Side-chain replacements in a minibinder directed at an archaeal PhoU domain

The site on the PhoU domain-containing protein from Candidatus Bathyarchaeota archaeon posed a problem of mixed chemistry. Its helices presented aromatic and aliphatic side chains alongside acids and bases, so a binder had to cover greasy surface without stranding the neighbouring charges away from water. The starting point was a helical minibinder of 94 residues.

Target sequence: MSRIIDSGLEELSVTLHKMGELAYRIVLSAISECIQNRQAYNEVRKMADALVLMADNIEDKAFELIARFQPVASDLRTIKSYMKIAYDFVRFGRYALDN

Starting binder sequence: MDRDEAREVIRDVGDIAADLLQDVADADPDARDKAQDLRDDIRDFKDNVVDVIDFAPPELVEFLVKVFLALALRVLQEVEDFFERRDDDDDDDD

Predicted complex (target, then binder):
Amino acid sequence: MSRIIDSGLEELSVTLHKMGELAYRIVLSAISECIQNRQAYNEVRKMADALVLMADNIEDKAFELIARFQPVASDLRTIKSYMKIAYDFVRFGRYALDN
Amino acid sequence: MDRDEAREVIRDVGDIAADLLQDVADADPDARDKAQDLRDDIRDFKDNVVDVIDFAPPELVEFLVKVFLALALRVLQEVEDFFERRDDDDDDDD
Repeated sequence: MSRIIDSGLEELSVTLHKMGELAYRIVLSAISECIQNRQAYNEVRKMADALVLMADNIEDKAFELIARFQPVASDLRTIKSYMKIAYDFVRFGRYALDN
Repeated sequence: MDRDEAREVIRDVGDIAADLLQDVADADPDARDKAQDLRDDIRDFKDNVVDVIDFAPPELVEFLVKVFLALALRVLQEVEDFFERRDDDDDDDD
């Protein structure tokens, strides 16, 4: 039987993976299209806005896990790094819009 | 790819991308701040991925490597385009 916190950690990793899939699409699409197509820019902007909402969700889940389980050093480091990676995805979505 | 190889690839590719962005910053004062910001963000992303490489599920590790390499390749292409454009249009006194 896995530890109780493991399901929460798995949920974070799945959510981060889904967020990353969106960020991956933005990175691949934004470089060649945004300047020349207003409709593509609006779609990238919506995806970048979705990344912000998903990052807020990851932070909420992460703080809930910390408050409920008071995790040991390696679990806490994992949760913190997942939050940092979520923020990285938000930044890359923002860079795609500014190009 | 095992986790040790992934860590080394991410560090090497991240360092190359960061160095190329610094080259852009050195070549064009108007691009300097943006290039250095992206360099710093790539270094941060590199460090954050390396930090989870031993702890994250294998599927997430593989995906993070894929995203990092895609980002790095786009940076390399943008840097190449930047310098190619400057070579073609470098009559501007820069």

All complexes described here were modelled, and every binding outcome was a prediction drawn from those models, not a measurement. Each design was made from, and compared with, the best sequence found up to that point, called the template. In the starting complex, the binder's second helix lay along the target face running from Ser81 to Tyr95, while its third helix crossed target residues from Ser13 to Ile31.

With N48Y/D51E/L71F, predicted affinity fell sharply. No reliable binding arrangement emerged, so the new contacts could not be assessed. In the template, binder Asn48 had rested against target Lys84 and Ile85 and hydrogen-bonded to Asp88, binder Asp51 had grazed target Ser81, and binder Leu71 had met target Phe92. A bulky tyrosine may have fitted poorly in the asparagine's polar niche, but the replacements could not be separated.

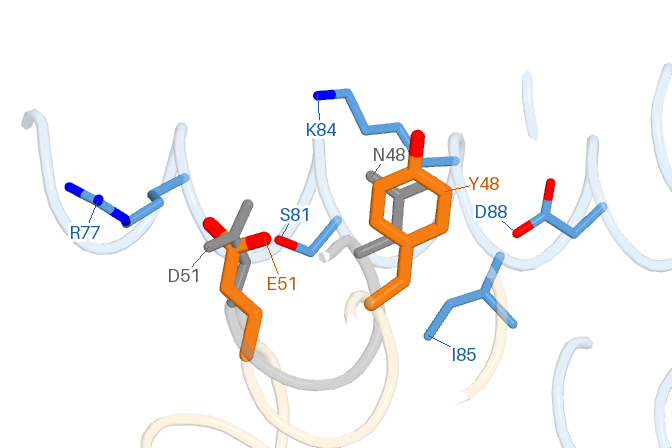
N48Y and D51E near target Ser81, Lys84, Ile85 and Asp88, with old side chains in gray, new ones in orange and target residues in blue. Here and below, any dashes link polar atoms that lie close in one sampled model; the discussion ignores those that don't recur across predictions.

F63K/R74A produced a large rise in predicted affinity. On the third helix, Lys63 retained the phenylalanine's contacts with target His17, Gly20 and Glu21 and added a salt bridge to Glu21. Ala74 still touched target Ile31, without placing arginine's charge beside that hydrophobic residue. Binder Leu60 also gained target Leu16, and binder Val67 gained Gly20 and Phe89. Either replacement could have improved the chemical match, and this design became the template.

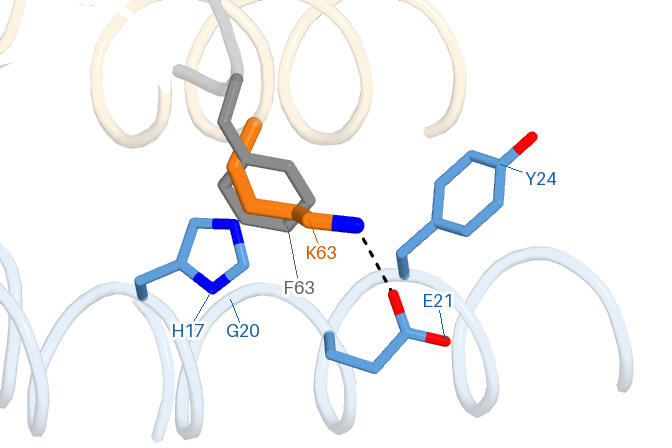
F63K with target His17, Gly20, Glu21 and Tyr24.

The design K63L/A70F/L73I left predicted affinity essentially unchanged. Leu63 covered the same target residues as lysine but could not form the salt bridge. Binder Phe70 touched target Tyr24 without alanine's additional contact to Val27, and Ile73, like leucine, met target Ile31. The salt bridge therefore appeared dispensable here, unless the other replacements compensated for it. The template was retained.

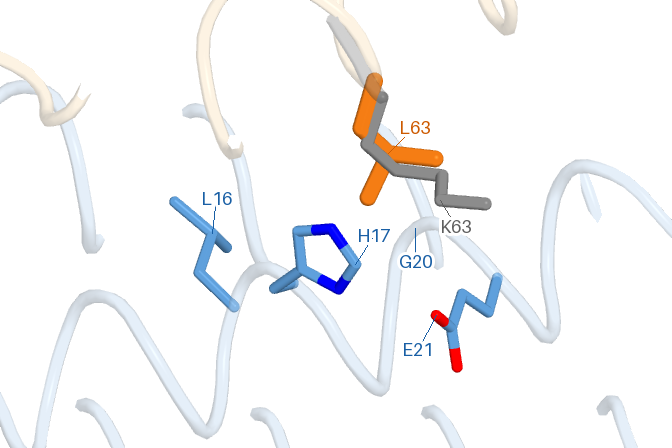
K63L with target Leu16, His17, Gly20 and Glu21.

Predicted affinity increased with K34Y/F45Y/F55V. Lys34, on the binder's second helix, had made no persistent contact, whereas Tyr34 lay against target Tyr95 and Asn99 and hydrogen-bonded to the latter. Tyr45 kept the phenylalanine's place against target Asp88, Phe89 and Phe92, and loop residue 55 only brushed target Thr78 before and after. The added reach of Tyr34 was the most visible explanation, though it was not tested alone. All three replacements were carried forward.

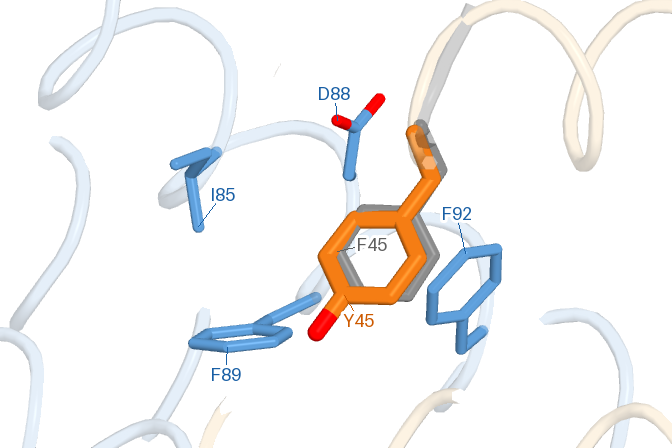
F45Y with target Ile85, Asp88, Phe89 and Phe92.

For Y45I/A74F/D81N, predicted affinity also rose. Where binder Ala74 had reached only target Ile31, Phe74 spread across Ala30, Ile31, Tyr95, Ala96 and Asn99, a largely nonpolar patch suited to an aromatic ring. Ile45 preserved the tyrosine's contacts, and binder Leu38, Asp41 and Ile42 now met target Phe92, perhaps because the smaller side chain left them room. Binder residue 81 stayed clear of the target. Fuller hydrophobic packing plausibly accounted for the gain, and this design became the template.

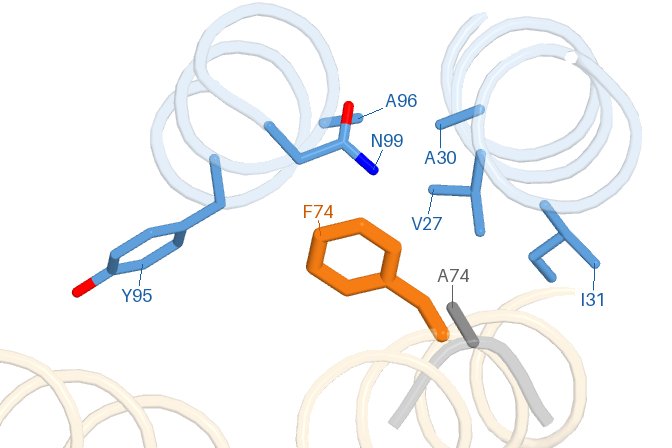
A74F with target Val27, Ala30, Ile31, Tyr95, Ala96 and Asn99.

D41Y/K63L brought a steep decrease in predicted affinity. Asp41, on the binder's second helix, had formed a salt bridge with target Arg91 and a hydrogen bond with Tyr95. Tyrosine lost both, although it lay against those residues and hydrogen-bonded to the backbone of target Asp88. Leu63 again gave up the bridge to target Glu21. Since K63L had been tolerated in an earlier combination, the missing carboxylate at position 41 seemed the likelier cause. Neither replacement was kept.

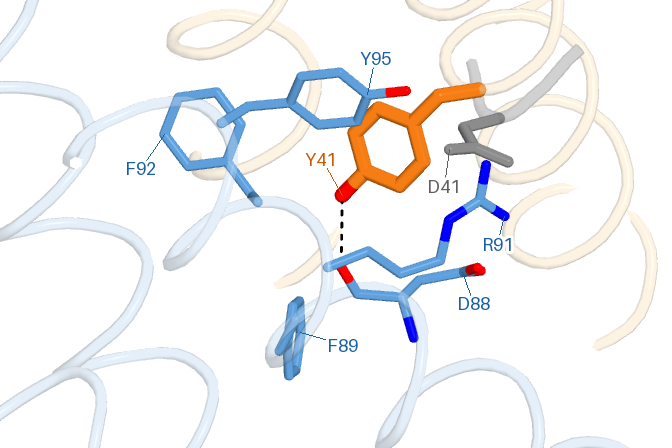
D41Y with target Asp88, Phe89, Arg91, Phe92 and Tyr95.

When D41Y was combined with Q77L, as D41Y/Q77L, predicted affinity again fell far below that of the unchanged template. This time binder Tyr41 touched only target Tyr95, while Leu77 preserved the glutamine's contact with target Ile31. Two large losses sharing D41Y strengthened the inference that a small acid suited the space beside target Arg91 and Tyr95 better than a neutral ring did.

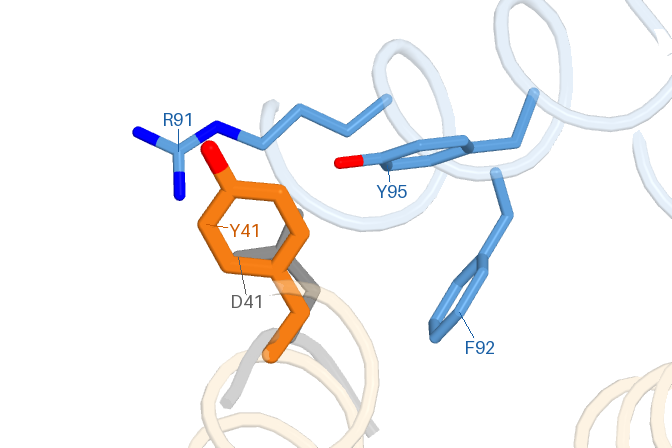
D41Y with target Arg91, Phe92 and Tyr95.

V52M/A56L/K63S lowered predicted affinity substantially. Binder Met52 exchanged the valine's contact with target Tyr82 for Ser81 and Ile85, and Leu56, in the following loop, pressed on Tyr82 and Ile85 where alanine had only skimmed Tyr82. Ser63 hydrogen-bonded to target His17 but lost the lysine's packing and salt bridge. Added bulk near the loop, reduced coverage at position 63, or both may have been responsible, and the design was set aside.

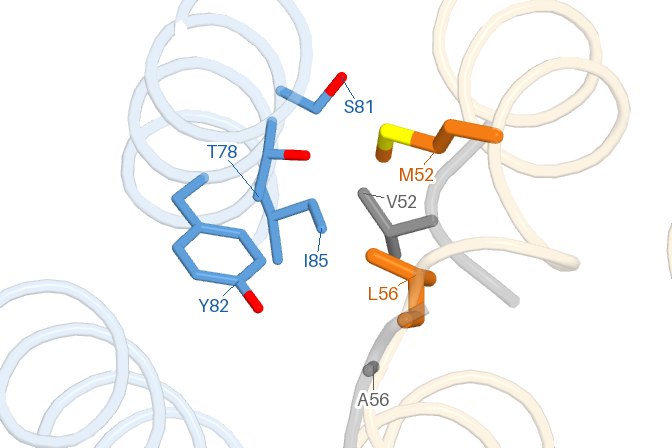
V52M and A56L with target Thr78, Ser81, Tyr82 and Ile85.

Predicted affinity dropped heavily with V52K/L60V/K66R. The design, which was not kept, gave no trustworthy complex. In the template, binder Val52 had contacted target Tyr82, Leu60 had nestled among target Ser13, Leu16, His17 and Tyr82, and Lys66 had lain on target Tyr24. Introducing a charge beside Tyr82 while shortening the leucine could have disturbed this end of the interface, but no new contacts were available to support that reading.

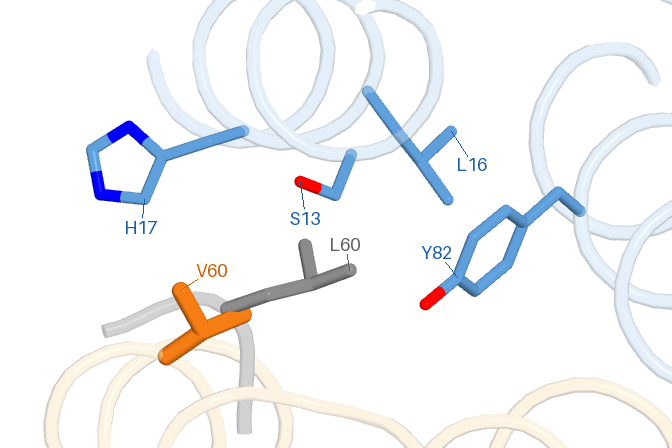
L60V, with the variant superimposed on the template's pose, beside target Ser13, Leu16, His17 and Tyr82.

L38M/I45H/P57N made no appreciable difference to predicted affinity. Binder Met38 kept target Tyr95 but lost Phe92, and Asn57 in the loop only grazed target Glu10 and Ser13, where proline had sat against Ser13. His45 maintained the isoleucine's contacts, added target Ile85 and hydrogen-bonded to Asp88. A polar ring thus seemed acceptable at this boundary between an acid and aromatic residues, although the template remained in place.

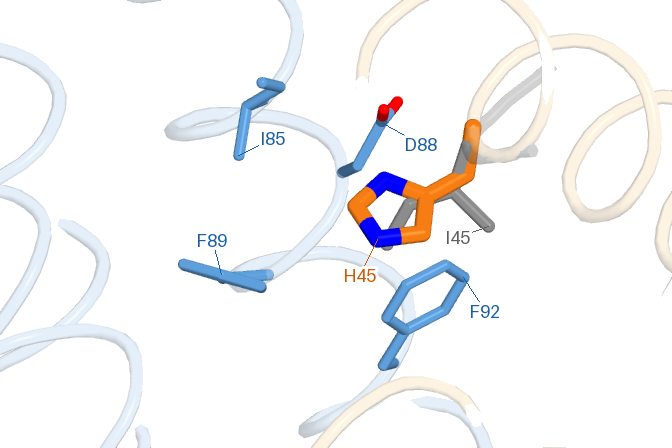
I45H with target Ile85, Asp88, Phe89 and Phe92.

With L73F/E78V, on the third helix, predicted affinity decreased. Phe73 made fuller contact with target Ile31 than leucine had, and Val78 brushed target Cys34 where glutamate had brushed Asn99. Binder Leu38, Asp41 and Ile42 lost target Phe92, but that had partly occurred in the preceding design without penalty. The contacts offered no clear explanation, and both replacements were discarded.

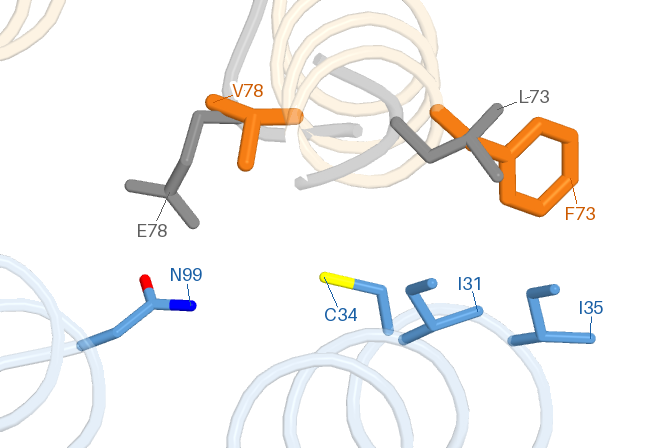
L73F and E78V with target Ile31, Cys34, Ile35 and Asn99.

Predicted affinity held steady with D44Q/I45M/L71F. Binder residue 44 remained at the margin of target Asp88, and Met45 reproduced the isoleucine's contacts with Asp88, Phe89 and Phe92. Binder Phe71 stayed on target Phe92 while trading Val27 for Tyr95. These nonpolar substitutes apparently covered the aromatic surface about as well as the template's residues, which were retained. The result also cast doubt on L71F as the cause of the first design's loss.

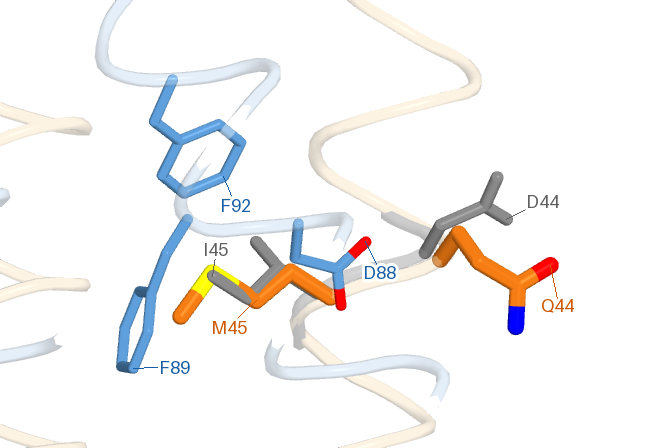
I45M and D44Q with target Asp88, Phe89 and Phe92.

E59K/L64F/F74K caused a large fall in predicted affinity. Binder residue 59 stayed peripheral to target His17, while Phe64 added target Asp88 and Phe92 to the leucine's contacts with Ile85 and Phe89. Lys74 kept target Ala30, Ile31 and Ala96 but lost Tyr95 and Asn99. A charge on that nonpolar patch was probably unfavourable, consistent with the earlier gain when Arg74 was removed, although crowding by Phe64 could also have contributed. The template was unchanged.

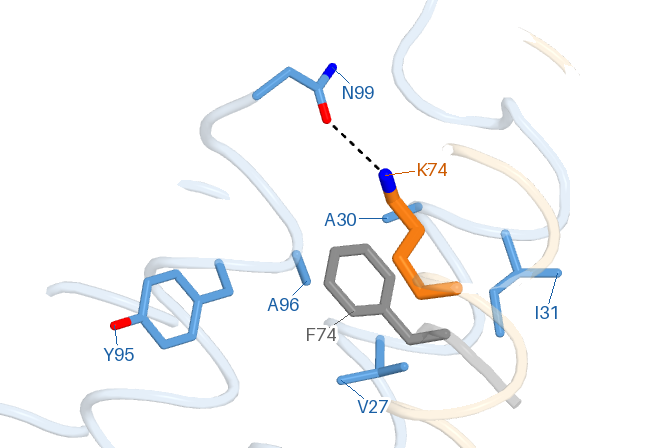
F74K with target Val27, Ala30, Ile31, Tyr95, Ala96 and Asn99.

For D37N/A56P/L71V, predicted affinity decreased greatly. The binder could not be placed with confidence, and the design was not pursued. Its Asp37 and Ala56 had been marginal contacts for target Tyr95 and Tyr82, respectively, whereas Leu71 had spanned target Val27 and Phe92. Valine may have been too short for a position that accepted leucine and phenylalanine, or proline may have distorted the loop.

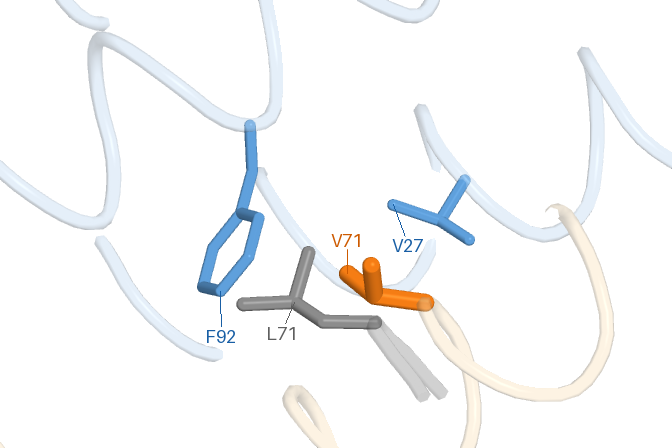
L71V with target Val27 and Phe92.

The pair L38E/L60I sharply reduced predicted affinity. The binder shifted on the target, and Glu38 lost the leucine's packing against target Phe92 and Tyr95, instead touching Asn99 and making a backbone hydrogen bond with Tyr95. Ile60 kept target Leu16 and His17 but exchanged Ser13 and Tyr82 for Ile85. Binder Asp41 also lost its hydrogen bond to Tyr95. An acid beside the aromatic rings, or altered branching at position 60, could have driven the displacement. Neither was adopted.

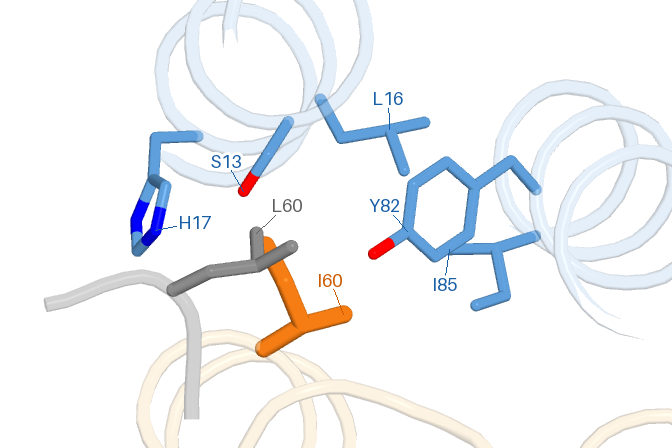
L60I with target Ser13, Leu16, His17, Tyr82 and Ile85.

N48D/L71F had little effect on predicted affinity. Binder Asp48 lost the asparagine's hydrogen bond to target Asp88 and brought a like charge close to it, but stayed against target Lys84, whose positive charge may have offset the repulsion. Phe71 again lay on target Phe92 and Tyr95. The hydrogen bond at position 48 thus appeared nonessential, though the design did not displace the template.

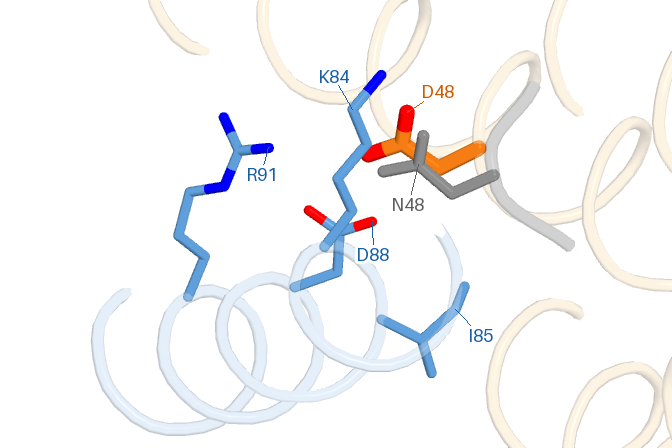
N48D with target Lys84, Ile85, Asp88 and Arg91.

Predicted affinity fell with I45N/N48K/K63T. Binder Asn45 hydrogen-bonded to target Asp88 but no longer reached Phe89. Lys48 lost its predecessor's bond to Asp88 and lay along target Ser81, Lys84 and Ile85. Thr63 replaced the salt bridge with hydrogen bonds to target His17 and Glu21, while binder Lys66 took up a bridge to Glu21. The new polar contacts perhaps failed to repay thinner packing at position 45 or a lysine placed beside target Lys84, and the template was kept.

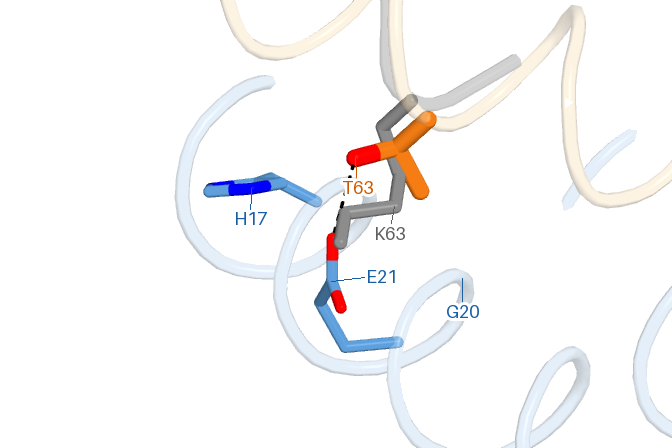
K63T with target His17, Gly20 and Glu21.

The best design overall was therefore the template established by Y45I/A74F/D81N. It differed from the start by K34Y/F45I/F55V/F63K/R74F/D81N, had a much higher predicted affinity, and formed a confidently modelled interface.

Final binder sequence: MDRDEAREVIRDVGDIAADLLQDVADADPDARDYAQDLRDDIRDIKDNVVDVIDVAPPELVEKLVKVFLALALFVLQEVENFFERRDDDDDDDD

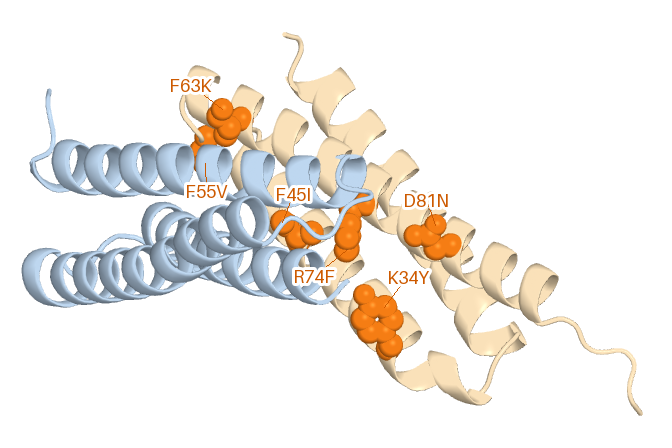
The final complex, with the target in pale blue, the binder in pale orange and side chains differing from the start as orange spheres.

Because replacements were always made in groups, the preferences at single positions remained inferences. The predictions favoured a binder that covered the target's hydrophobic surface with Phe74 against Ala30, Ile31, Tyr95 and Ala96, leucine or phenylalanine at position 71 against Phe92, and leucine or methionine at position 38 beside Tyr95. Binder Tyr34 extended that coverage, while Leu60, Leu64 and Val67 continued it toward target Leu16, Ile85 and Phe89. Position 45 accepted varied side chains large enough to reach both target Phe89 and Phe92.

Among the polar contacts, the predictions most clearly favoured binder Asp41, paired with target Arg91 and Tyr95. They also supported a compact polar residue at position 48 and lysine at position 63 facing target Glu21, although leucine there was tolerated in one combination. They disfavoured designs with tyrosine at position 41, charge at positions 38, 52 or 74, large side chains at position 48, leucine or proline at loop position 56, or β-branched substitutes for Leu60 and Leu71.